A phenylalanine, set beside a proline in a loop, is the most distinctive residue of this site on H/ACA ribonucleoprotein complex subunit NHP2 from Saccharomyces cerevisiae. Next to it lies a helical surface that mixes hydrophobic, polar and acidic side chains.

Target sequence: MGKDNKEHKESKESKTVDNYEARMPAVLPFAKPLASKKLNKKVLKTVKKASKAKNVKRGVKEVVKALRKGEKGLVVIAGDISPADVISHIPVLCEDHSVPYIFIPSKQDLGAAGATKRPTSVVFIVPGSNKKKDGKNKEEEYKESFNEVVKEVQAL

Starting minibinder, 77 residues: GEEELIREFERESEEKLREYREGKISDNEALMLNFEILRRIYRQARRERIKDLLIEAYLRYFREIEREIEERRRRRQ

A model of the two together, with the target as the first chain:
């Protein structure tokens, strides 16, 4: 049981890197901006670290609620969601609230980065949203990565 | 006031749905143009109720377009 966790982790990470091009046919035409292969890797690492810091909101309902409250950060949207209507309005909401957003190719990868076996349609990384002491320590661990990703997204 | 923004959205989206049904625009164009109509009109709204109604109208048209795309895909099989 415990050994399977290490094997699954290594398999998932290798599969993610190897499968970028294979995911392109399933990506929605309006999934723009879409992270490049290199940026996708950085985004997923940042989501993983932010999730460990308890700084992520998951799912359309939670993300919309956080946007309406005026929370800031980075929204990451899976570009292979079907039916697409569930996320299709999220870019407009992000723009209205001046929150950067980026599509990545795979809902499976987004879920895995957030430590879930289920596909995830959207996450919102909200720095400082975990007020516990250990959350602040873990926030320092992803802060540089987060800032780099946001810069790259804003340049797109 | 801003209630006219909803009617404007509906008129423009209905026209794109008609163009799609007539074969004048592709599956991807229908989805993209419907989204771009929302983006443009939503920016003009200031009241939260109007923003919500615009999203509701947009999703109705988006779902209709998706449904027709899927139906045509099945008929080609």
């Amino acid at each position: 049981m415990g050994k399977d966790n290490k094997e699954h982790k290594e398999s998932k990470e290798s599969k993610t890197v190897d499968n970028y091009e294979a995911r392109m046919p399933a990506v929605l035409p309006f999934a723009k901006p879409l992270a490049s292969k290199k940026l996708n890797k950085k985004v997923l690492k940042t989501v993983k670290k932010a999730s460990k810091a308890k700084n992520v909101k998951r799912g359309v309902k939670e993300v919309v609620k956080a946007l309406r409250k005026g929370e800031k950060g980075l929204v990451v949207i899976a570009g292979d969601i079907s039916p697409a209507d569930v996320i299709s309005h999220i870019p407009v909401l992000c723009e209205d609230h001046s929150v950067p957003y980026i599509f990545i190719p795979s809902k499976q990868d987004l879920g895995a980065a957030g430590a879930t076996k289920r596909p995830t349609s959207v996450v919102f990384i909200v720095p400082g949203s975990n007020k516990k002491k250990d959350g602040k320590n873990k926030e320092e661990e992803y802060k540089e990565s987060f800032n780099e990703v946001v810069k790259e997204v804003q340049a797109l | 006031g801003e209630e006219e923004l909803i009617r404007e959205f509906e008129r423009e989206s209905e026209e794109k749905l008609r163009e799609y049904r007539e074969g004048k625009i592709s599956d991807n164009e229908a989805l993209m143009l419907n989204f771009e109509i929302l983006r443009r009109i939503y920016r003009q709204a200031r009241r939260e109720r109007i923003k919500d109604l615009l999203i509701e109208a947009y999703l109705r048209y988006f779902r209709e377009i998706e449904r027709e795309i899927e139906e045509r895909r099945r008929r080609r099989q």

All structures here are computed, as is every verdict on whether a mutation strengthens, weakens or maintains binding; nothing is measured. Each candidate is made from the best design so far, the incumbent, and compared with it.

At the start, the binder's second helix runs from target P29 and F30 across V92 to E95 and D96. Its third helix covers target A84, D85, S88 and H89.

## Candidate 1: positions 42 and 66

Y to R at position 42, with E to K at position 66, gives a large predicted loss. In the incumbent, binder Y42 rests on target V92 and D96, while binder E66 hydrogen-bonds to the backbone of target A84. Extra positive charge might seem to suit an acidic surface, but the candidate cannot be placed reliably, and neither mutation can be singled out.

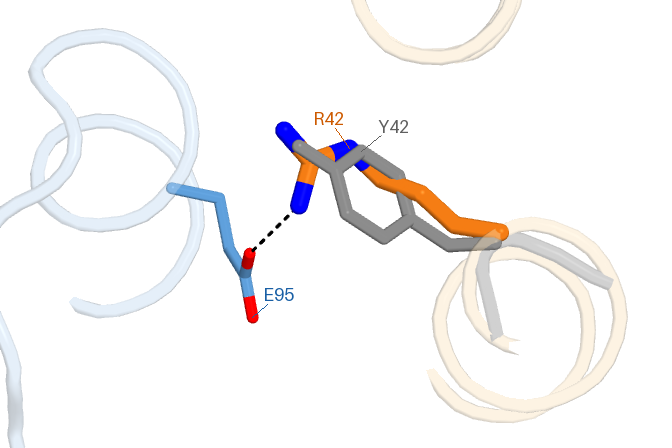
Y to R at position 42 near target E95, with the old binder laid onto the new pose, the old side chain gray, the new one orange and the target's residues blue. In every panel, a dashed line is a polar contact in that particular model; the text goes by what most predictions agree on, which may be fewer bonds.

## Candidate 2: positions 42 and 55

Y to K at position 42 and I to T at position 55 are expected to reduce affinity greatly. Binder I55 normally lies against target H89, and the mutant has no dependable pose. Losing an aromatic ring and a hydrophobic side chain together plausibly removes too much packing surface.

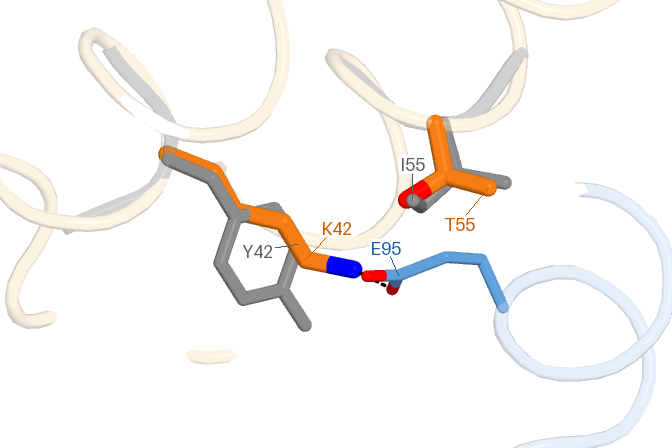
Y to K at position 42 and I to T at position 55, with target E95 and the old binder overlaid on the new pose.

## Candidate 3: positions 18 and 62

R to Q at position 18, with F to M at position 62, brings a slight predicted gain. Position 18, in the first helix, makes no lasting target contact either way. Binder F62 touches target F30, A84, D85 and S88, whereas the flexible methionine keeps only F30, so the contacts do not explain the gain. Both mutations carry forward.

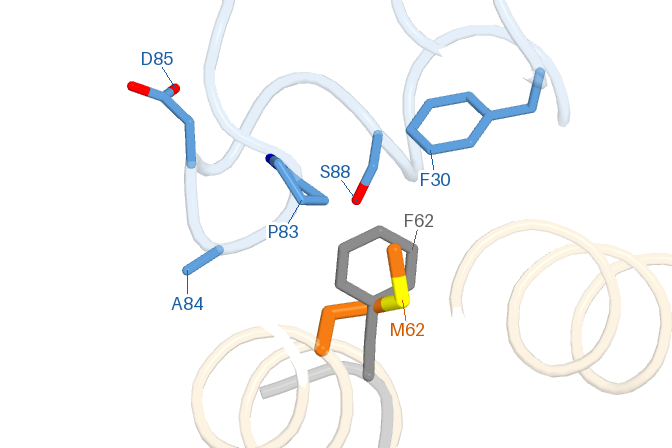
F to M at position 62, among target F30, A84, D85 and S88.

## Candidate 4: positions 35 and 55

Combining F to I at position 35 with I to F at position 55 is predicted to impair binding. The smaller binder I35 keeps target F30 but lets go of P91 and V92. Binder F55 reaches target L93 as well as H89, although a bulky ring may fit this spot poorly despite its reach. The incumbent stays.

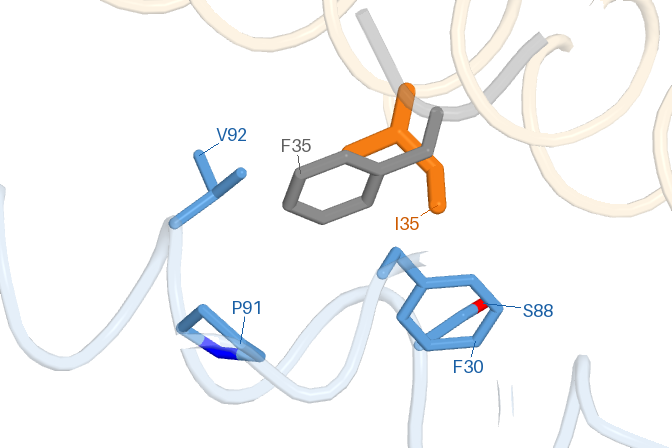
F to I at position 35, with target F30, S88, P91 and V92.

## Candidate 5: positions 32 and 52

M to L at position 32, together with D to E at position 52, is expected to enhance affinity. Binder L32 covers target P29 and F30 as methionine does, while binder E52 gives up the aspartate's salt bridge to target R68. The less flexible leucine may settle more readily against the two rings, but its share of the gain is not isolated. This becomes the incumbent.

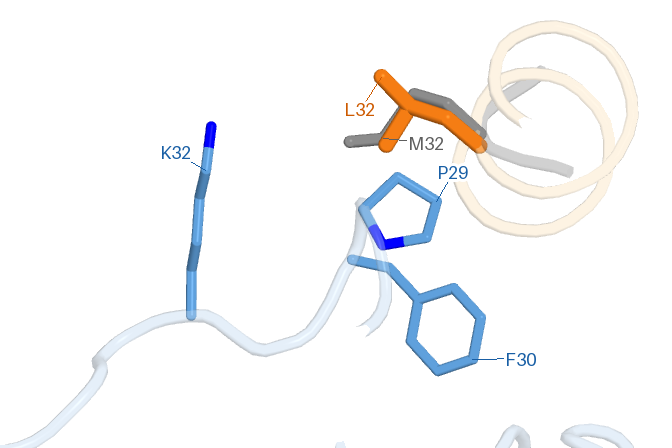
M to L at position 32, beside target P29, F30 and K32.

## Candidate 6: positions 28 and 55

N to W at position 28 and I to L at position 55 produce a predicted loss. The tryptophan spreads from target P29 onto V27 and L28, but the leucine only grazes target H89 and L93. Binder Y42 and E66 also lose hydrogen bonds to the target. Position 55 may need isoleucine's particular shape, though the tryptophan could also be responsible.

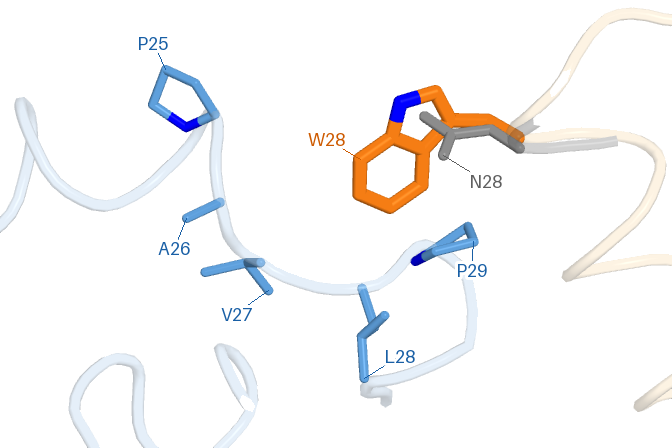
N to W at position 28, along target V27, L28 and P29.

## Candidate 7: positions 28 and 51

Pairing N to I at position 28 with K to R at position 51 is predicted to be very harmful. In the incumbent, binder N28 touches target P29, and binder K51 forms a salt bridge with target D96. Arginine keeps the charge with a different geometry, but without a trustworthy pose the cause remains open.

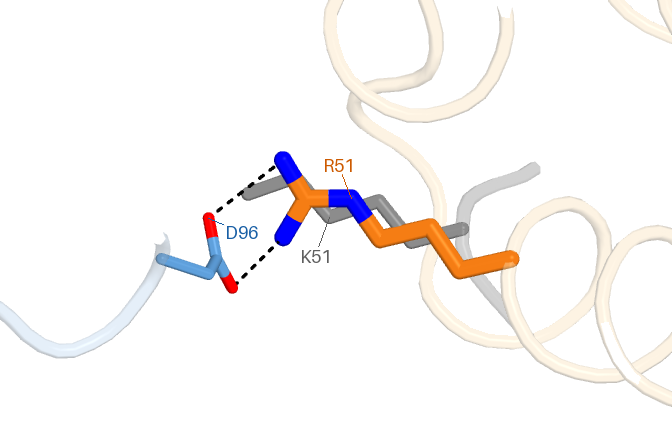
K to R at position 51, with target D96.

## Candidate 8: positions 30 and 62

A to V at position 30, with M to F at position 62, is expected to reduce affinity. The restored ring regains target A84, D85 and S88, while binder R39 slips off target V92 and binder L59 off target D85. Binder position 30 has no stable target contact, so any cost there is probably indirect; valine suits helices less well than alanine.

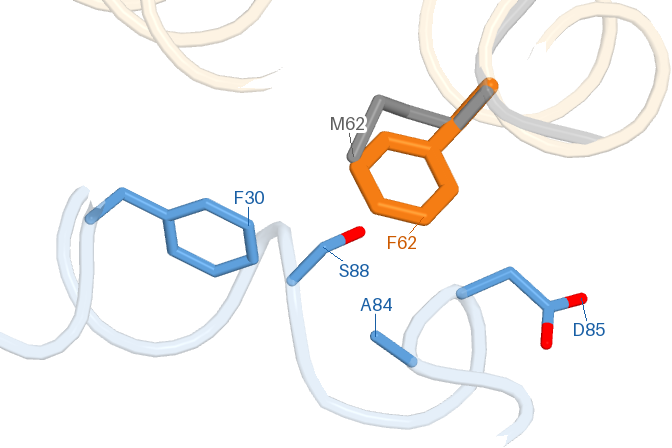
M to F at position 62, facing target F30, A84, D85 and S88.

## Candidate 9: position 58

Y to H at position 58 is predicted to improve binding. The tyrosine lies against target S88 and H89 and hydrogen-bonds to both the side chain and backbone of S88. Histidine keeps just the packing and side-chain bond with S88. A compact polar ring may therefore serve this serine with less crowding. The mutation joins the incumbent.

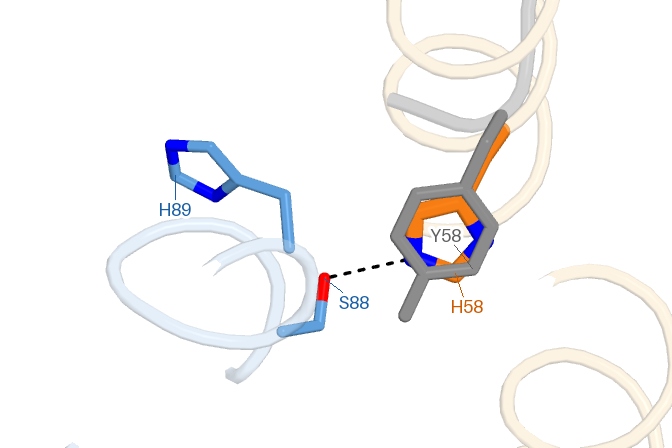
Y to H at position 58, next to target S88 and H89.

## Candidate 10: positions 28 and 39

N to F at position 28 and R to K at position 39 are predicted to be harmless. Binder F28 still touches target P29. Lysine, like arginine, offers a hydrocarbon stem to target V92 and a positive tip to E95, which probably explains the tolerance. With no gain, the incumbent stands.

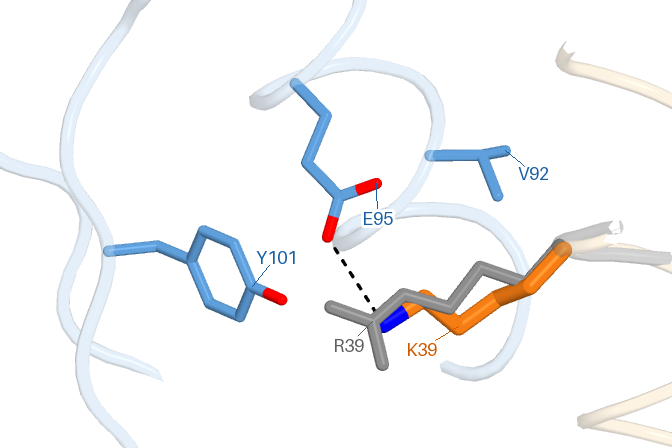
R to K at position 39, near target V92, E95 and Y101.

## Candidate 11: position 35

On its own, F to I at position 35 leaves predicted affinity about the same and is not kept. Isoleucine holds target F30 and trades P91 for S88, while nearby binder residues gain some contacts and lose others. This points to position 55 as the likelier problem in candidate 4, although the incumbent has since changed.

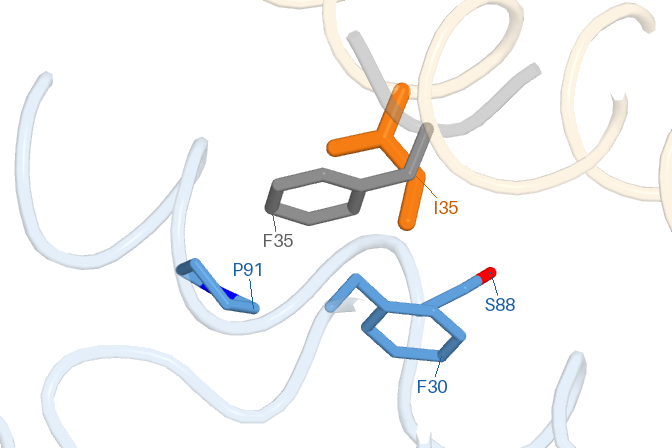
F to I at position 35, beside target F30, S88 and P91.

## Candidate 12: positions 6 and 42

I to V at position 6, with Y to F at position 42, yields no clear predicted gain or loss. Binder position 6 makes no persistent target contact. Binder F42 loses the hydrogen bond to target D96 but still covers V92 and D96. Neither mutation is adopted.

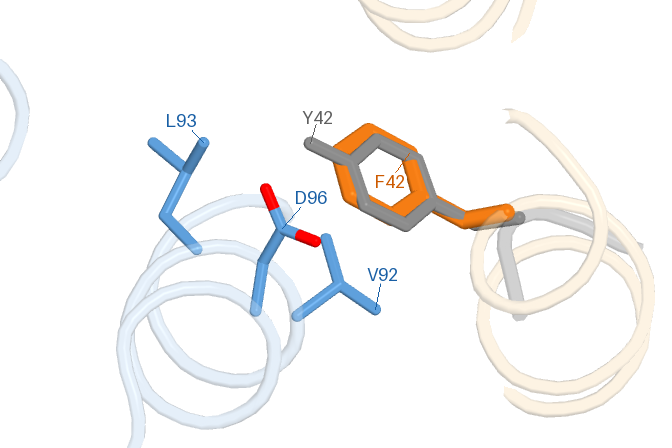
Y to F at position 42, with target V92, L93 and D96.

## Candidate 13: position 42

Y to F at position 42 alone is predicted to be harmless, and the incumbent remains. Again the packing on target V92 and D96 survives without the hydrogen bond. Read alongside candidates 1 and 2, this suggests that the ring matters more than its hydroxyl.

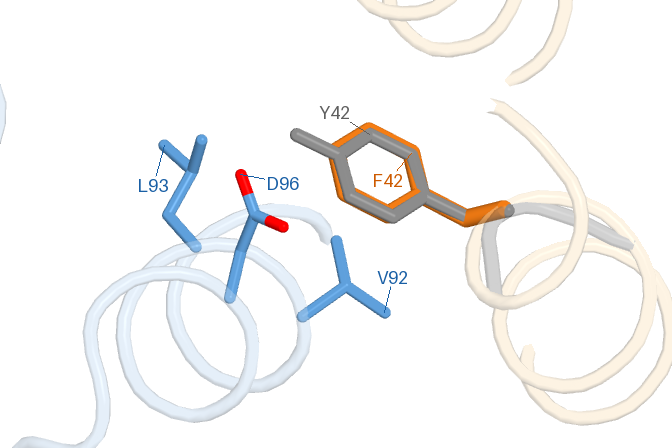
Y to F at position 42, near target V92, L93 and D96.

## Candidate 14: position 62

M to F at position 62 is expected to leave affinity essentially unchanged. The methionine, which stays, now rests on target A84 and D85; phenylalanine adds F30 and S88 as binder K51 and I55 lose some packing. The loss in candidate 8 may thus reflect its valine, or its different residue at position 58.

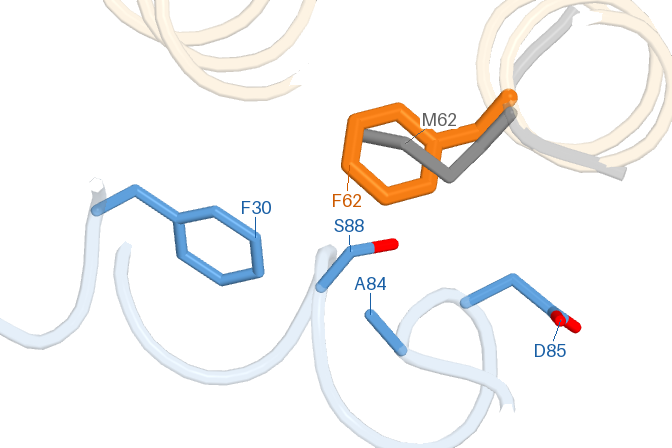
M to F at position 62, among target F30, A84, D85 and S88.

## Candidate 15: positions 38 and 63

With L to A at position 38 and R to N at position 63, predicted binding holds steady. Alanine no longer reaches target V92, which binder R39 and Y42 may cover adequately. Asparagine replaces the salt bridge to target D85 with a hydrogen bond, perhaps a sufficient substitute. The incumbent is retained.

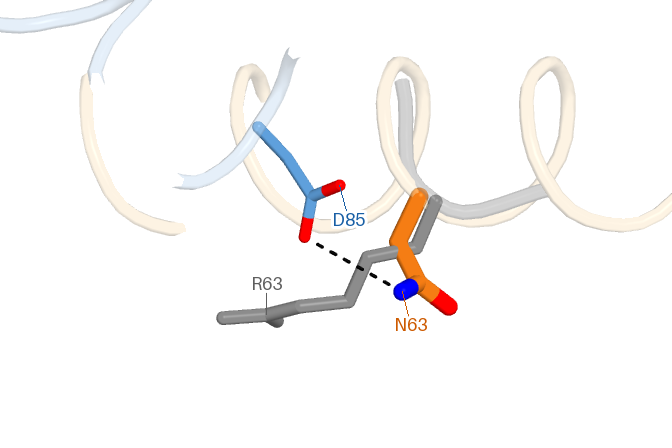
R to N at position 63, beside target D85.

## Candidate 16: valine at position 28

N to V at position 28 is predicted to be neutral and is not carried forward. Valine meets target P29 as asparagine does, so a more hydrophobic side chain seems to add little here.

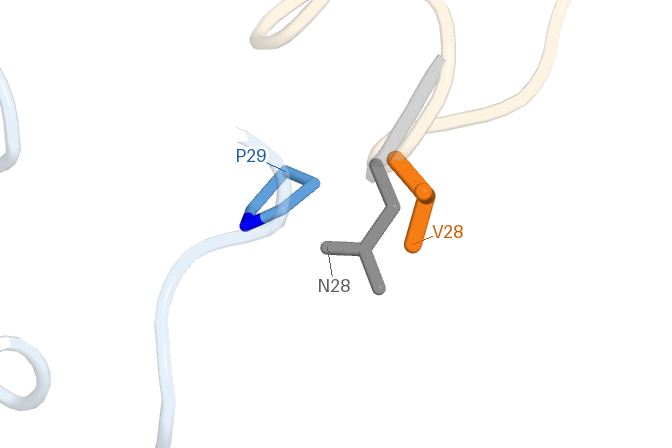
N to V at position 28, against target P29.

## Candidate 17: tyrosine at position 28

N to Y at position 28 is expected to preserve affinity. Even this large ring touches only target P29, suggesting a permissive edge of the interface.

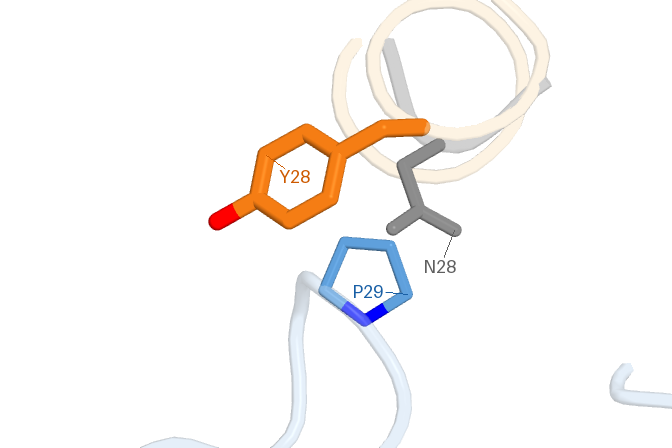
N to Y at position 28, next to target P29.

## What the predictions favor

The best design is candidate 9, a large predicted gain over the start. It carries R to Q at position 18, M to L at position 32, D to E at position 52, Y to H at position 58 and F to M at position 62.

Final sequence: GEEELIREFERESEEKLQEYREGKISDNEALLLNFEILRRIYRQARRERIKELLIEAHLRYMREIEREIEERRRRRQ

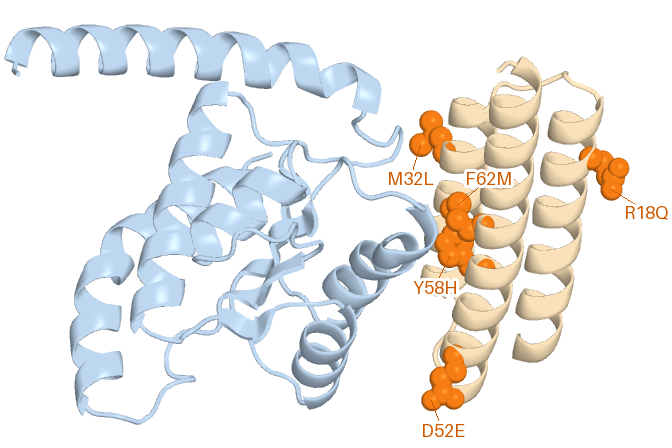
The final complex, with the target pale blue, the binder pale orange and side chains that differ from the start as orange spheres.

The predictions favor hydrophobic side chains at binder positions 32 and 35 against the target's P29 and F30 loop, an aromatic ring at position 42 over target V92, and isoleucine at position 55 against target H89 and L93. The clearest single preference is histidine over tyrosine at position 58, hydrogen-bonded to target S88. Around this core, they favor partners for the target's acids: arginine or lysine at position 39 for E95, lysine at position 51 for D96, and a hydrogen-bond donor at position 63 for D85. Position 62 accepts methionine or phenylalanine, and position 28 accepts several side chains without benefit.

They argue against a positive charge at position 42 and against replacing binder I55, K51 or E66, although these warnings all come from paired mutations. Bulk added merely to touch more of the target brings no predicted gain.